# A helical minibinder against a bacterial acetyltransferase

The site on this bacterial acetyltransferase posed a problem of mixed chemistry. Aliphatic and aromatic side chains lay beside acidic and polar ones, so a binder had to cover greasy surface without stranding a charge. All structures and binding changes described here were computed by a predictive model, not measured.

Target sequence: MSNSGGAPGRFEVLGENGFVVSDDAARIDMEVVHGYLTQSYWSAGISRAMVERACRHSLVLGVYSAEGAQVGFARVVTDRATFAYLCDVFVLESHRGKGLSKWLMEVLLAHPDLQGLRRFSLVTKDAHGLYAQYGFTPLKNPGGYMERHDPDVYRRT

Starting binder, 64 residues: MSEEKKEEVEELLEEMKEEMRRNRSQIYYLLIKDLRELRKEFPGLSYVEAIRLVMKVVREVEEE

Predicted starting complex, target first:
Amino acid sequence: MSNSGGAPGRFEVLGENGFVVSDDAARIDMEVVHGYLTQSYWSAGISRAMVERACRHSLVLGVYSAEGAQVGFARVVTDRATFAYLCDVFVLESHRGKGLSKWLMEVLLAHPDLQGLRRFSLVTKDAHGLYAQYGFTPLKNPGGYMERHDPDVYRRT
Amino acid sequence: MSEEKKEEVEELLEEMKEEMRRNRSQIYYLLIKDLRELRKEFPGLSYVEAIRLVMKVVREVEEE
Repeated sequence: MSNSGGAPGRFEVLGENGFVVSDDAARIDMEVVHGYLTQSYWSAGISRAMVERACRHSLVLGVYSAEGAQVGFARVVTDRATFAYLCDVFVLESHRGKGLSKWLMEVLLAHPDLQGLRRFSLVTKDAHGLYAQYGFTPLKNPGGYMERHDPDVYRRT
Repeated sequence: MSEEKKEEVEELLEEMKEEMRRNRSQIYYLLIKDLRELRKEFPGLSYVEAIRLVMKVVREVEEE
């Protein structure tokens, strides 16, 4: 019972003004999440089916308003034991400036399944200062990092 | 960190533990609140160190 604070089998944190962060994958509003990601610079053109598949194989967190509308999201690719990679983090523009991004990061990093990992990594275009506040640093050995990159993967039909 | 500061951290963690015991239904709300407080009172702790300490308290309360 390492993850239940107020919901059965769920990690859920109540915030100010009725906002909630929850790892309940069934609550994810795919219209919100796919709609945002398919227009993002890092996932432009990603299909709804691909987002659904990615969420099924990841730890996902949603940010919900007091009215229950999803206003934010984070996805972590992880085996919940040794490694995590933070992906697809956003707060809808209509809800920015309320501290929700910082709060989402605090809740995410406190998630029971993300403790004790050997590596927790991410890639960011311009948010290095934000993530540095939470202990993320530039790669200690960037020369050891290798990738196969397909920048056009979501444009092929 | 000095031995005096370690004792101060342990005292605060014990206070946090008692609050969580009294308010088990809000334990994850208290987790975030206590993490913020620990970092404010002891800015020399890294974020990772602070999470480790508070999560240990959470696990101890949950296992009771």

In the starting model, binder helix 2 placed Y28, L31 and I32 against the target's F11, A110 and V107, respectively. Its R36 formed a salt bridge with target E106, and R39 hydrogen-bonded to the backbone of target Q133. From helix 3, Y47 rested on the target's L109 and Y134, and M55 on P112 and Q115.

Each design was built from, and compared with, the best so far, called the template. Mutations always refer to the binder.

## The faces of helices 2 and 3

The mutations Q26→N, I51→L and K56→E were predicted to strengthen binding. In helix 3, I51 had only grazed the target's L109, A110 and Q115, whereas leucine settled against L109 and A110, perhaps because it branches farther from the backbone. Binder M55 traded target P112 for A110, and R39 lost its hydrogen bond. Loop residue N26 brushed target L14, while position 56 made no lasting contact. All three mutations passed into the new template.

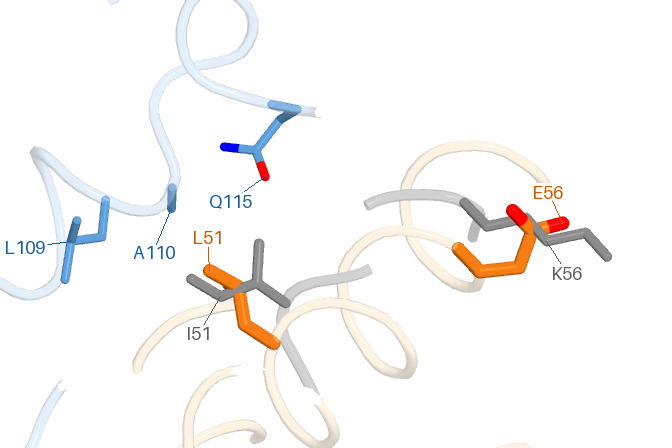
I51→L and K56→E with target L109, A110 and Q115; close-ups show old side chains in gray, new ones in orange and target residues in blue. Only one of the repeated predictions is pictured each time, with dashes for its possible hydrogen bonds; a bond that most other predictions lack is treated as absent in the text.

The outcome of R24→L, I32→V and R36→Q was a large loss of predicted binding. The model could not place this design reliably, so any explanation rested on the template's contacts. Valine shortened the side chain lying on target E106 and V107. Neutral glutamine relieved R36's proximity to the target's positive K102, but also forfeited the salt bridge to E106.

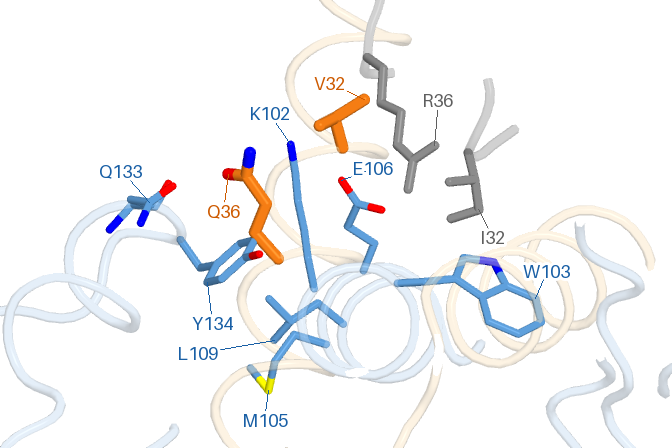
I32→V and R36→Q, overlaid on the template's pose, with target K102, W103 and E106.

With S25→V, Y29→I, Y47→I and L51→I, modelled binding deteriorated sharply, and the binder's position became uncertain. Two aromatic rings were removed: Y29 had lain on target G15, and Y47 on L109 and Y134. Isoleucine probably covered less of these surfaces. Its return at position 51 was an unlikely sole cause, since the starting binder had docked with it.

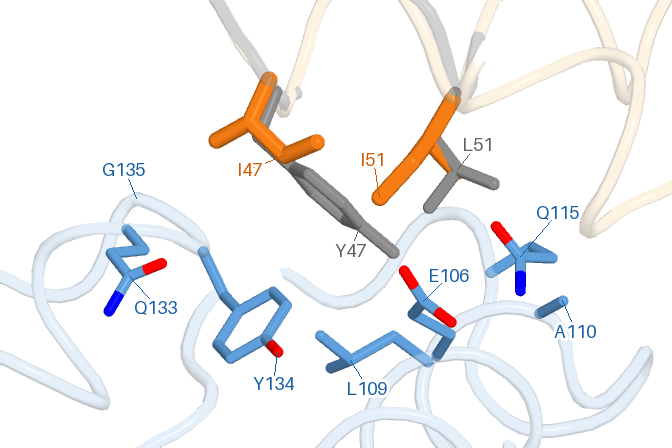
Y47→I and L51→I, overlaid on the template's pose, with target L109, A110 and Y134.

Introducing S25→N, Y29→F, R36→L and L51→Y greatly weakened predicted binding and left no dependable arrangement. Phenylalanine preserved the ring that had met target G15, but leucine could not pair with target E106, and tyrosine may have crowded the target's L109 and A110.

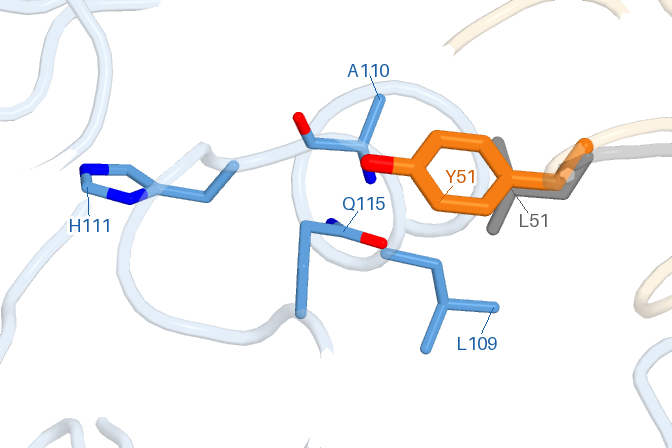
L51→Y, overlaid on the template's pose, with target L109, A110, H111 and Q115.

The result of I32→L, Y47→D and L51→F was a steep fall in computed binding, without a trustworthy placement. Aspartate put a short, charged group where a ring had covered target L109 and Y134, a plausible liability. The other mutations stayed hydrophobic but reshaped the surfaces facing the target's V107 and L109.

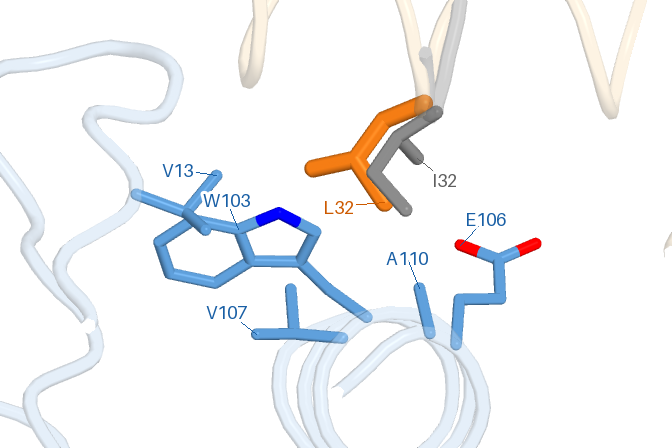
I32→L, overlaid on the template's pose, with target V13, E106, V107 and A110.

Relative to the template, R36→V, R39→E and V48→F made predicted binding much worse, and no clear docking emerged. The bridge to target E106 was removed while an acid was added to the same helix, possibly repelling that glutamate. Phenylalanine also added bulk where V48 had only skimmed target Y134 and G135.

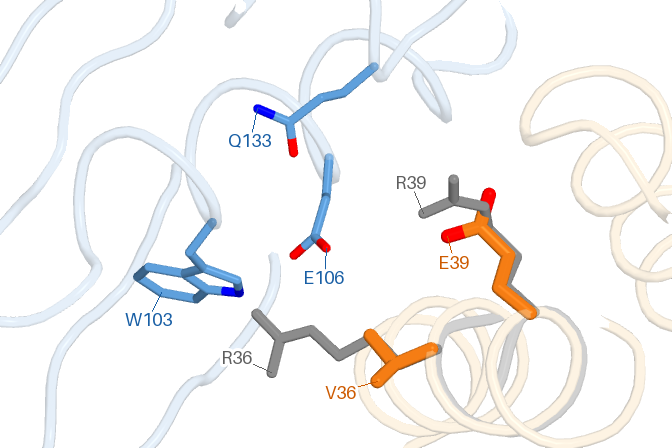
R36→V and R39→E, overlaid on the template's pose, with target W103, E106 and Q133.

## The surface around target A110 and P112

The combination E10→A, S25→E, L31→A and E41→R was predicted to strengthen binding greatly. Only L31, in helix 2, had held a steady contact, with target A110, and alanine gave it up. Binder L51 also left A110, while Y28 gained target P112. A smaller residue at 31 may have let helix 2 settle differently, although the contacts did not explain so large a gain. This design became the template, with all four mutations retained.

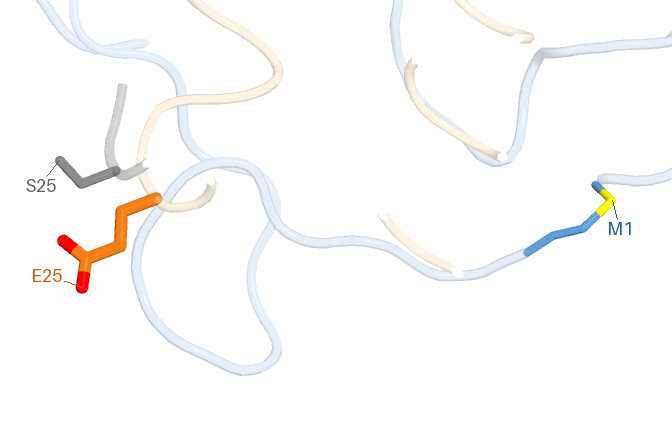
S25→E with target M1.

The outcome of I27→T, R36→N and L51→I was a severe loss of modelled binding, with no reliable position for the binder. I27 had made no lasting contact. More probably, asparagine was too short and lacked the charge to engage target E106, while isoleucine may have loosened the fit against target L109.

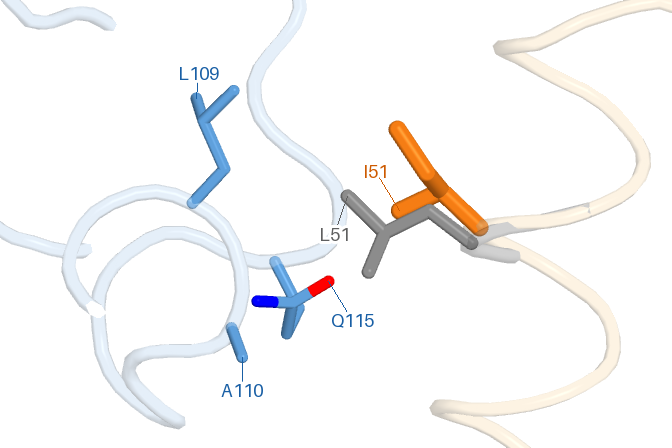
L51→I, overlaid on the template's pose, with target L109, A110 and Q115.

With Y28→V, R36→K, M55→K and E62→D, predicted binding declined steeply and the docking was unresolved. Valine could hardly span the target's N3, F11 and P112 as Y28 had, and lysine brought a charge to where M55 met target A110 and Q115. Lysine at 36 kept the positive charge, but these companions obscured whether it could replace arginine.

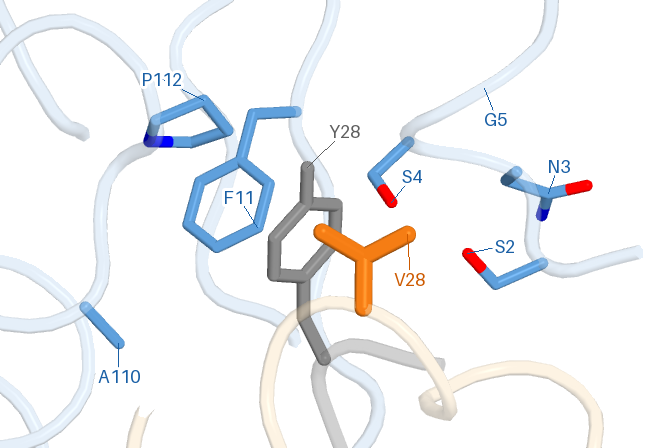
Y28→V with target N3, F11, A110 and P112.

## Target L109 and the binder's periphery

The mutations E25→S, L51→M and E62→L left predicted binding about as it was. Methionine kept leucine's contact with target L109 and also reached A110, suggesting that a flexible hydrophobic chain was tolerated here. Positions 25 and 62 had no steady contact before or after. The template was kept.

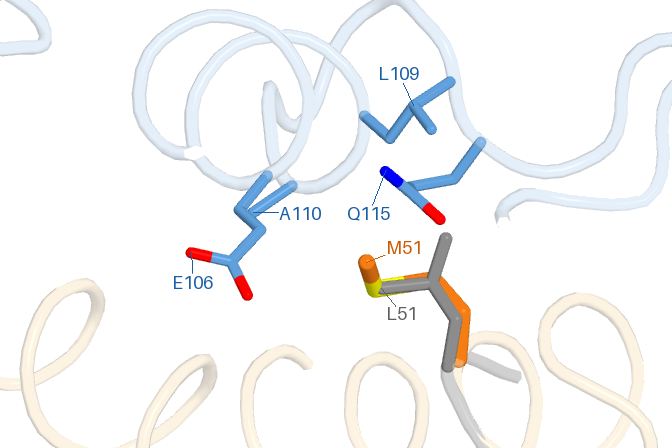
L51→M with target L109, A110 and Q115.

The effect of E4→R, L35→V and E62→L was a gain in computed binding. These positions, one in each helix, had no persistent target contact in either design, so the interface offered no direct explanation. Removing two acids and trimming helix 2 might have acted through overall charge or internal packing. All three mutations were carried into the next template.

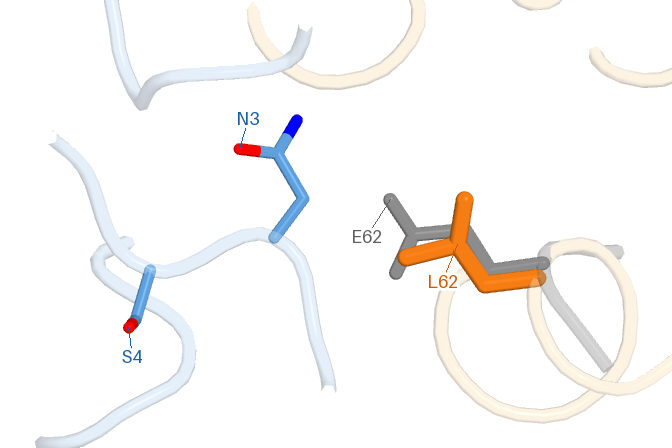
E62→L with target N3 and S4.

Relative to that template, R36→H, Y47→E, L51→T and M55→I sharply reduced predicted binding and left the complex ill-defined. Histidine, mostly neutral, was a poor substitute opposite target E106. Helix 3 meanwhile presented an acid to target Y134, a small polar group to L109 and a shorter, branched chain to A110 and Q115, probably eroding its hydrophobic face.

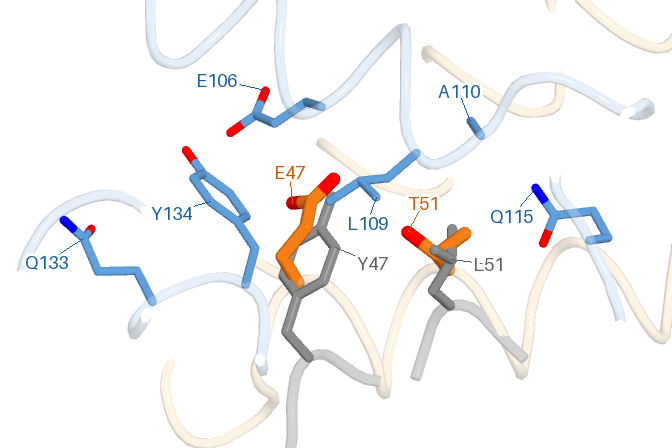
Y47→E and L51→T with target L109, A110 and Y134.

Introducing R4→E, R22→E, L51→F and E63→A markedly weakened modelled binding, although the binder still docked. Phenylalanine touched both target L109 and A110, but binder M55 lost target Q115, as though the ring had displaced its neighbor. The other positions made no steady contact, yet replacing two arginines with acids could also have mattered. Wider contact at position 51 evidently did not ensure a better design.

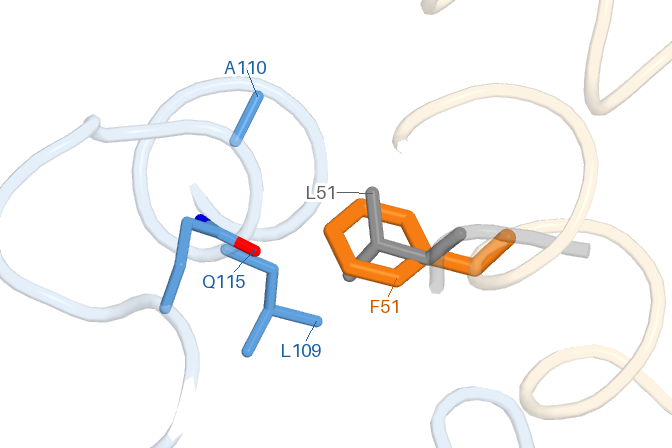
L51→F with target L109, A110 and Q115.

## Helix 2 and its flanking loops

The outcome of I32→K, R36→K and Y47→F was a large drop in predicted binding, with no credible placement. I32 had nestled against the target's V13, E106 and V107, and a charge beside two valines was plausibly costly. The subtler mutations removed arginine's forked, hydrogen-bonding head opposite target E106 and the tyrosine hydroxyl near target Y134, with effects that could not be separated.

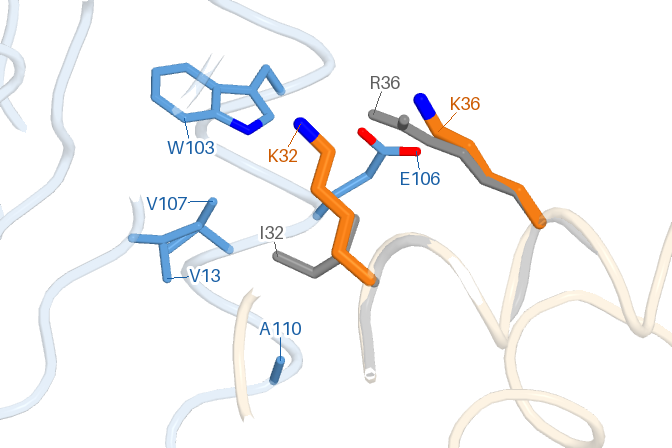
I32→K and R36→K, overlaid on the template's pose, with target V13, E106 and V107.

With R22→G, N26→E, G44→E and E63→A, computed binding remained essentially unchanged. These loop and helix-end positions had no stable target contacts before or after, which probably explained their tolerance. The mutations were not retained.

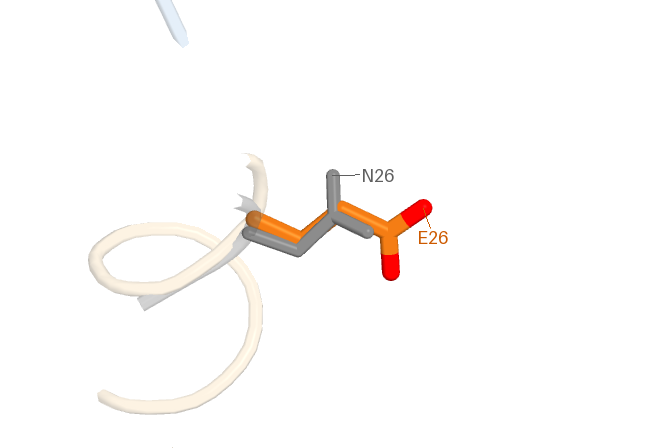
N26→E, with no target residue near enough to be drawn.

The mutations Y28→F, R36→V and L51→E were predicted to weaken binding severely, and the binder's location was again uncertain. Phenylalanine kept a ring for the target's F11 and P112. The likelier causes were the missing partner for target E106 and an acid placed against the hydrophobic target L109.

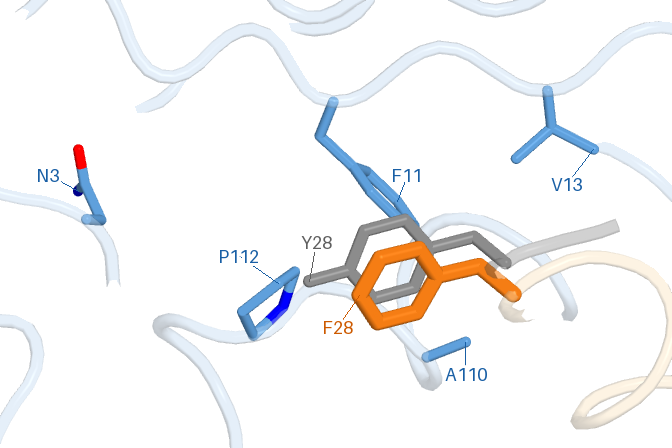
Y28→F with target F11, A110 and P112.

## What the site favors

The best design was the template completed by E4→R, L35→V and E62→L. Its predicted binding far exceeded that of the starting binder, and its interface was modelled with confidence.

Final binder: MSERKKEEVAELLEEMKEEMRRNRENIYYLAIKDVRELRKRFPGLSYVEALRLVMEVVREVLEE

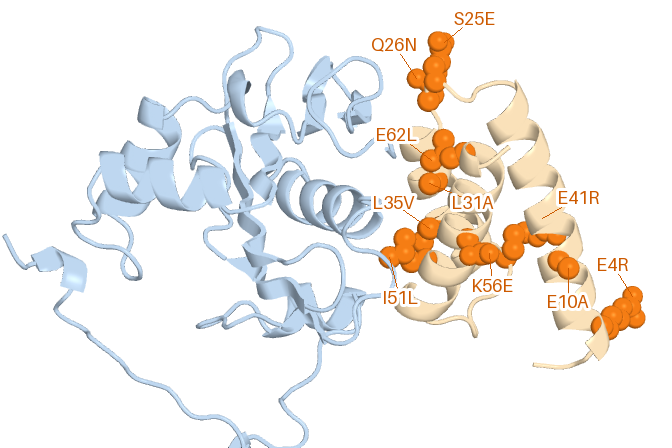
The final complex, with the target pale blue, the binder pale orange and side chains that differ from the start as orange spheres.

The predictions favored a hydrophobic face with one charge pair. On helix 2, this meant an aromatic Y28 against target F11 and P112, an aliphatic I32 against target V13, E106 and V107, and R36 bridging to target E106. On helix 3, it meant the ring of Y47 against target Y134, leucine or methionine at 51 against target L109, and a flexible M55 against target A110 and Q115. A small residue at 31 accompanied the largest gain.

The predictions argued against charges on this hydrophobic face, rings at 51, and replacing R36 or Y47. Every design altering either of those two residues fared far worse, even with lysine or phenylalanine. Because mutations always came in groups, these preferences remained inferences rather than isolated effects.